# A nanobody against the ribonuclease P protein

A helical glutamine stood out at this site, a polar side chain among leucines and an isoleucine. It belonged to the target, the protein component of ribonuclease P from Bacteroidota, or possibly one domain of it. Nothing was measured in a laboratory: all structures and outcomes were computed.

Target sequence: MERPLSAVPDQQFPKRERLTSKKKIEELFKKGSSVYLYPFRLQYLPGPPADDARPEVLFSVSKRYFKRAVDRNLIRRRLREAYRTSRAELLGGVPPAKLPACVAFVYTAKEPLAFDLLKKKLILVWQRMLLQEEPPKSSSK

Starting nanobody: EVQLVESGGGLVQAGGSLRLSCVASGITLSDTLTAWYRQPPGNERDWVATIGGTRTYYADSVKGRFTVSRDNAKNTLYLQMNSLEPEDTATYYCWDLKHLIWGQGTLVTVSS

Backbone model:
Amino acid sequence: MERPLSAVPDQQFPKRERLTSKKKIEELFKKGSSVYLYPFRLQYLPGPPADDARPEVLFSVSKRYFKRAVDRNLIRRRLREAYRTSRAELLGGVPPAKLPACVAFVYTAKEPLAFDLLKKKLILVWQRMLLQEEPPKSSSK
Amino acid sequence: EVQLVESGGGLVQAGGSLRLSCVASGITLSDTLTAWYRQPPGNERDWVATIGGTRTYYADSVKGRFTVSRDNAKNTLYLQMNSLEPEDTATYYCWDLKHLIWGQGTLVTVSS
Repeated sequence: MERPLSAVPDQQFPKRERLTSKKKIEELFKKGSSVYLYPFRLQYLPGPPADDARPEVLFSVSKRYFKRAVDRNLIRRRLREAYRTSRAELLGGVPPAKLPACVAFVYTAKEPLAFDLLKKKLILVWQRMLLQEEPPKSSSK
Repeated sequence: EVQLVESGGGLVQAGGSLRLSCVASGITLSDTLTAWYRQPPGNERDWVATIGGTRTYYADSVKGRFTVSRDNAKNTLYLQMNSLEPEDTATYYCWDLKHLIWGQGTLVTVSS
């Protein structure tokens, strides 16, 4: 029983939603699709997710830009929280068949960004993925 | 200021039709995912339909009866509801994923 205000590490993020399979991670980065919206590259494989509509998710922060583990862990923790607090909205507005099977949020900024901005950008890059597999422009059809 | 305002709700007999509108200000609807949700009396809010770009998605319970559409010139989202059933009675909400905002809702009552 944890207080809502405490920073809870990866354990509030259920294990079934964590992308941990080395084979699947390799497939994701070798064959997956990408969309970009600063500060994220969203790498994903098409869906539907396995069993009951929840993608497996990975949050990646580069050692190249963040040498200290404490800095990388802070960023990963904020990304997990941004995803967790948006998850119902991200998953609930489309049929499960349109959700990806798995997703990596690759953090591309060279500095930590504020939580509200991270959450806003995370939602936007997810929306870009759902709208098209390439970055959308004003398109007429 | 981003705002979504629903209208068009009311009382309709079963088998009837109704069109809901959601007027957006402060955002451009063609640039975002926008959805209709509904909350039946005493129940949780359920997803109804989504439009994003040129794609539309529907909950199974409304497929074939409801049509979501958008008028870009009026920056307005529509929900055309046909073959209404008493189970469609709910407050209908417009929702925008980009800003995580809801409208105030418009009540639809379907009488038998």

Numbering is sequential along each chain, not by an antibody scheme. At the start, the binder's Thr32 hydrogen-bonded to that glutamine, Gln127, while its CDR1 neighbour Leu33 lay against the target's Leu130 and Leu131. CDR3 met the target's helices, and CDR2 and the framework met a loop containing Gly93 and Pro95. Each step was made on the running best and compared with it.

## The proline loop

The first step, Tyr57→Trp, helped predicted binding. In CDR2, the tyrosine had rested on the target's Pro95 and Lys98; tryptophan kept both and also reached Val94. Its broader ring probably covered more of this nonpolar patch. The variant became the running best.

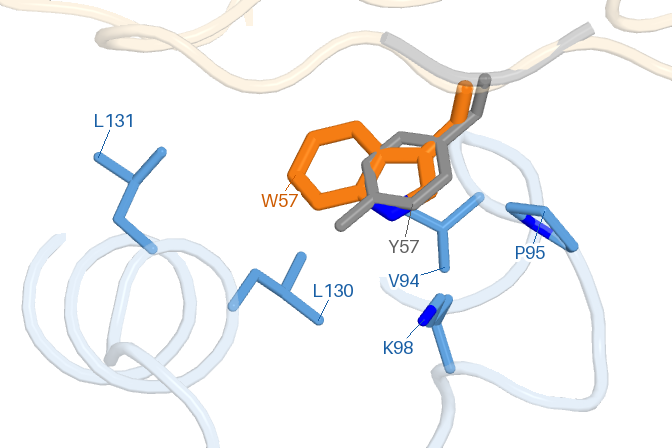
Tyr57→Trp beside the target's Val94, Pro95 and Lys98, with the old side chain gray, the new one orange and target residues blue. Throughout, dashed lines are the polar contacts of just the one model drawn; the discussion ignores those that don't recur across predictions.

## The CDR3 leucines and the CDR2 rim

Following Leu97→Tyr and Leu100→Val, the nanobody was predicted to bind much more weakly. In CDR3, Leu97 had packed against the target's Ile123 and Gln127, and Leu100 against Glu89 and Ile123. The variant could not be placed reliably and was dropped. Tyrosine may have been too bulky or valine too short, but the step could not separate the two.

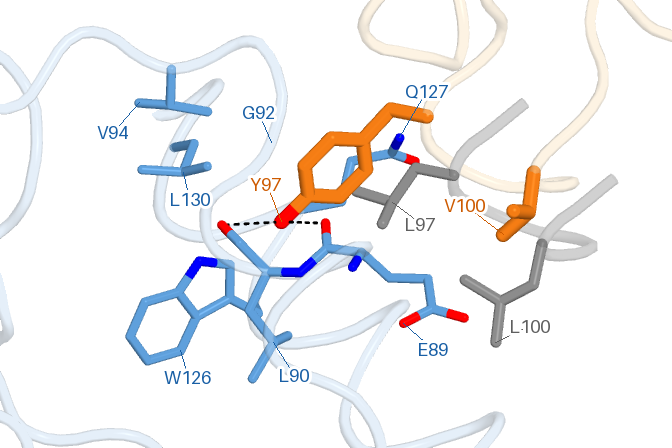
Leu97→Tyr and Leu100→Val near the target's Glu89, Gln127 and Leu130.

For Arg55→Pro, computed binding was essentially unaltered. This CDR2 arginine had only grazed the target's Gln132, Glu133 and Glu134, and proline made no lasting contact. There was apparently little to lose at this stage, and the running best stood.

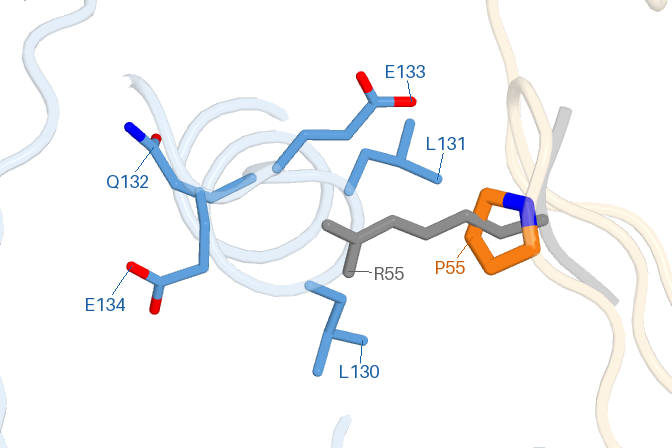
Arg55→Pro near the target's Gln132, Glu133 and Glu134.

## CDR1 on the glutamine helix

Thr32→Gln with Leu33→Thr counted as a large loss in predicted binding. The binder's Thr32 had hydrogen-bonded to Gln127, as had the backbone of Leu33, whose side chain lay on Gln127, Leu130 and Leu131. No dependable pose remained, and the pair was discarded. A longer polar residue at 32 could have misplaced the bond, and a small polar one at 33 could have left the target's leucines uncovered.

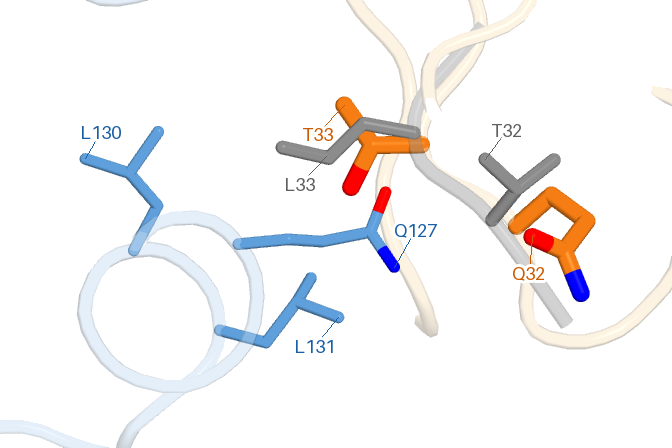
Thr32→Gln and Leu33→Thr, laid onto the earlier pose beside the target's Gln127, Leu130 and Leu131.

Next came Leu33→Tyr alone, which badly hurt modelled binding. The leucine's contacts on the helix gave way to an uncertain placement, suggesting that a rigid, hydroxyl-bearing ring fitted this spot poorly. It was not kept.

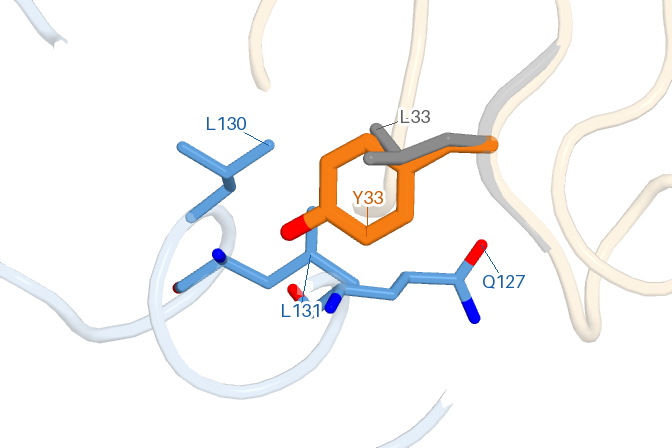
Leu33→Tyr, laid onto the earlier pose beside the target's Gln127, Leu130 and Leu131.

With Leu33→Gly, binding was expected to be far poorer. Again no convincing complex formed. Glycine offered no side chain to the target's Leu130 and Leu131, and may have loosened the backbone that bonded to Gln127. Since smaller and larger residues both fared badly, leucine's shape seemed to matter, and it stayed.

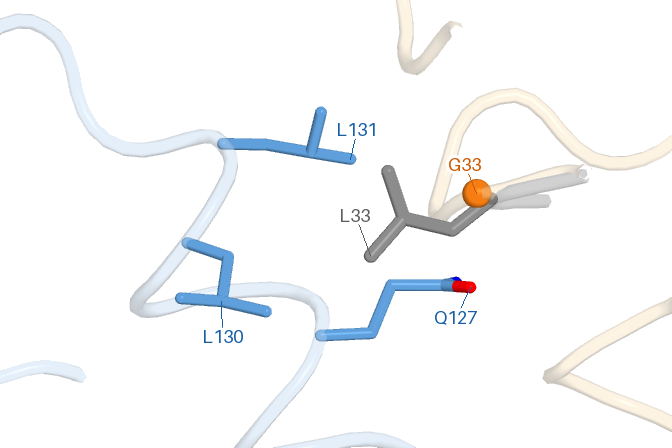
Leu33→Gly, laid onto the earlier pose beside the target's Gln127, Leu130 and Leu131.

## CDR2 at the helix end

Gly52→Ala and Thr54→Lys were evaluated together and greatly helped predicted binding. Gly52 had brushed the target's Leu131, and alanine brushed Leu130 as well. Thr54 had lacked a regular partner, whereas lysine lightly touched Glu133. Meanwhile the framework's Trp47 lost its hydrogen bond to the Gly93 backbone and its packing on Val94.

These faint new contacts hardly explained so large a gain. Alanine may have stiffened CDR2, and lysine may have been drawn to the glutamate's negative charge, but neither could take sole credit. Both entered the running best.

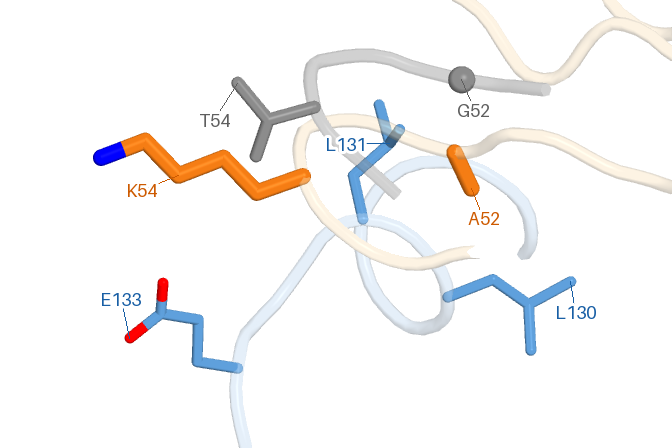
Gly52→Ala and Thr54→Lys near the target's Leu130, Leu131 and Glu133.

## CDR3 between the helices

Following Leu97→Gln and Lys98→Arg in the binder, predicted binding was weaker. Leu97 had lain on the target's Glu89, Ile123 and Gln127; glutamine let go of Ile123 and hydrogen-bonded to the backbone of Glu89, Leu90 and Gly92. Arginine kept the lysine's contact with Leu124 and added a hydrogen bond to Gln127.

The pose shifted, however. The binder's Trp95 gained contact with Gly92 and its Leu100 with Ala88, but Thr32 and Leu33 lost their bonds to Gln127, and Leu33 left Leu130. The new bonds apparently did not repay the loss of CDR1's hold, and the variant was set aside.

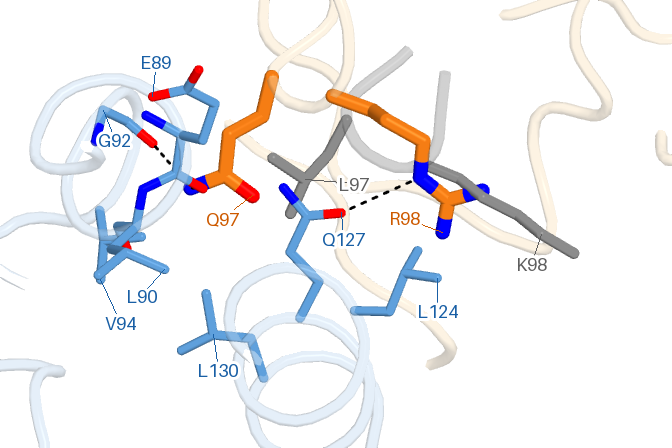
The binder's Leu97→Gln and Lys98→Arg among the target's Glu89, Leu90, Gly92, Leu124 and Gln127.

## CDR2 along the target's backbone and loop

For Arg55→Asn, computed binding improved. By now the binder's Arg55 was hydrogen-bonding to the backbone of Leu130 and Gln132, and asparagine did the same, so the contacts did not explain the gain. A shorter side chain may have made those bonds with less loss of freedom. Asn55 joined the running best.

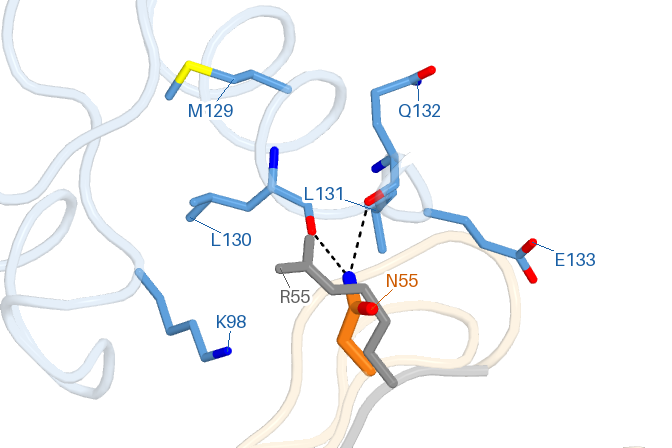
Arg55→Asn beside the target's Leu130 and Gln132.

The reversal Trp57→Tyr ranked as a major setback for predicted binding. Tryptophan had spanned the target's Val94, Pro95, Lys98 and Leu130; with tyrosine, no reliable pose emerged. Tyrosine had sufficed for a pose in the starting design, so the remodelled CDR2 may have depended more on the larger ring. Trp57 was retained.

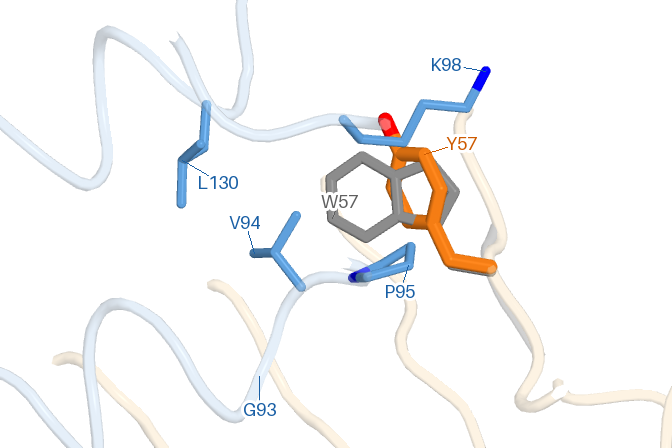
Trp57→Tyr beside the target's Val94, Pro95, Lys98 and Leu130.

## The surface around Ile123, and the acidic rim

The binder then received Leu97→Phe and Lys98→Asn, which severely hurt modelled binding. Leu97 had sat on Glu89, Ile123 and Gln127, and its neighbouring lysine on Leu124. The variant had no trustworthy placement and was dropped. The result echoed the earlier aromatic at 97, though asparagine's shorter reach could equally have been responsible.

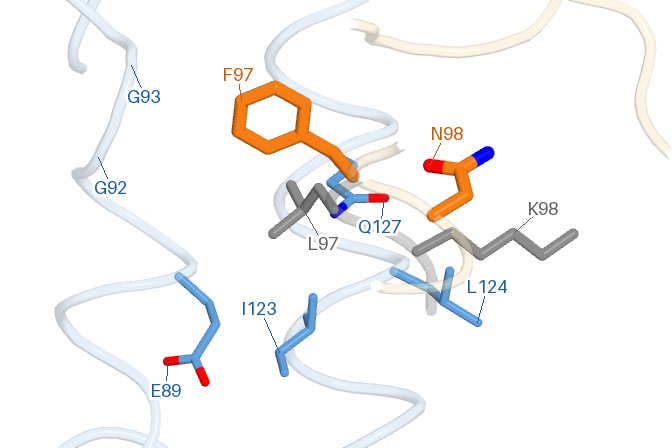
The binder's Leu97→Phe and Lys98→Asn near the target's Glu89, Ile123, Leu124 and Gln127.

With Lys54→Arg and Lys98→Leu in the binder, binding was expected to be poorer. Lys54 by now packed on the target's Glu133 and formed a salt bridge with it, and arginine preserved both interactions. Leucine at 98 kept Leu124 and added Ile123. The contacts left the decline unexplained, and both lysines stayed.

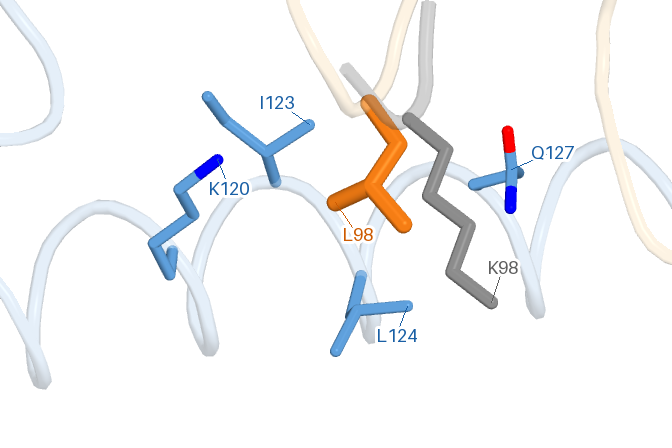
The binder's Lys98→Leu near the target's Lys120, Ile123, Leu124 and Gln127.

## CDR1 around Gln127

Leu33→Phe was evaluated alone and sharply reduced predicted binding. Leucine had packed on the target's Gln127 and Leu130, with its backbone bonded to Gln127; phenylalanine yielded no well-defined complex. This ring had no hydroxyl, so nonpolar character alone appeared insufficient. Leu33 remained.

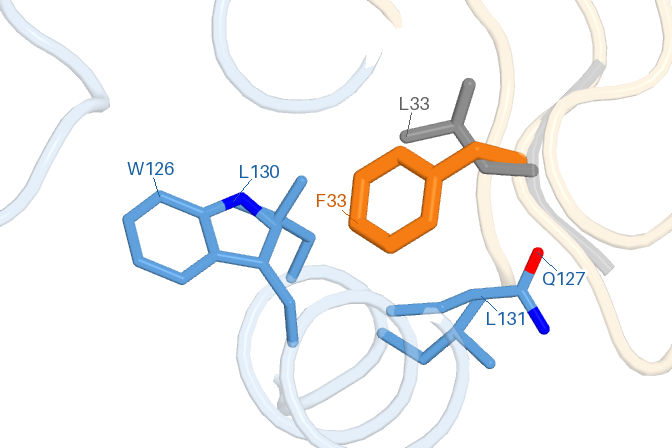
Leu33→Phe, laid onto the earlier pose beside the target's Trp126, Gln127, Leu130 and Leu131.

Following Asp31→Glu, the nanobody was predicted to bind about as strongly as before. The backbone of its Asp31 had hydrogen-bonded to Gln127, whereas glutamate only skimmed Gln127 and Leu131. That bond seemed dispensable, but the mutation brought no advantage and was not adopted.

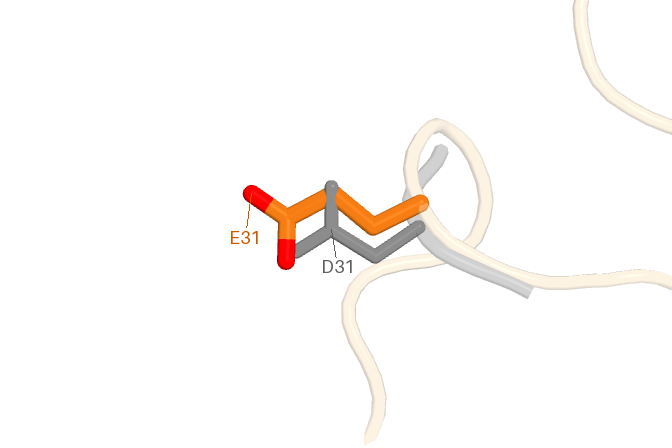
Asp31→Glu, with no target residue close enough to be drawn.

## CDR2 from Glu133 to Pro95

For Lys54→Gly with Trp57→Tyr, computed binding was greatly impaired. The binder gave up the lysine that paired with Glu133 and the tryptophan that covered Val94, Pro95, Lys98 and Leu130, and its position became uncertain. Trp57→Tyr alone had done as much, so the cost of glycine remained unknown. The running best stood.

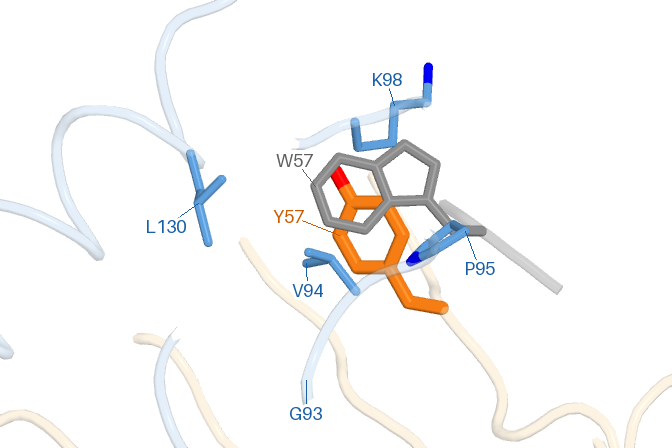
Trp57→Tyr near the target's Val94, Pro95, Lys98 and Leu130.

## The assembled interface

The best design carried Gly52→Ala, Thr54→Lys, Arg55→Asn and Tyr57→Trp, all in CDR2. It was predicted to bind far better than the start, with a confidently modelled interface.

Final nanobody: EVQLVESGGGLVQAGGSLRLSCVASGITLSDTLTAWYRQPPGNERDWVATIAGKNTWYADSVKGRFTVSRDNAKNTLYLQMNSLEPEDTATYYCWDLKHLIWGQGTLVTVSS

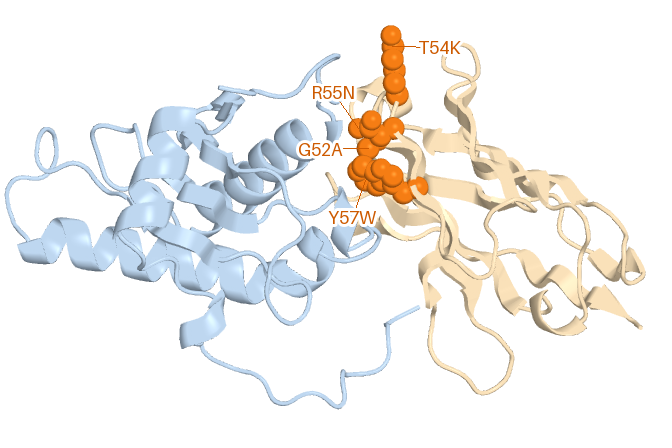
The final complex, with the target pale blue, the binder pale orange and the side chains that differ from the start as orange spheres.

## What the target wanted

On the glutamine helix, the predictions favored leucine at binder position 33, with its backbone and Thr32 hydrogen-bonded to Gln127. At 57 they favored tryptophan's broad ring over the target's Val94, Pro95, Lys98 and Leu130. Nearby, the binder's Tyr37, Trp47 and Thr50 bonded to the Gly93 backbone, although none was varied.

At the helix end, they favored Ala52 and Lys54 as a pair, with the positive charge facing Glu133, and a short amide at 55 bonded to the target's backbone. In CDR3, they favored keeping the binder's Leu97, Lys98 and Leu100 against Glu89, Ile123 and Leu124, though these were only changed in combinations.

The predictions argued against aromatics or glycine at 33, tyrosine at 57, and new CDR3 hydrogen bonds gained at the expense of CDR1's hold on Gln127. More tentatively, they also argued against an aromatic at 97.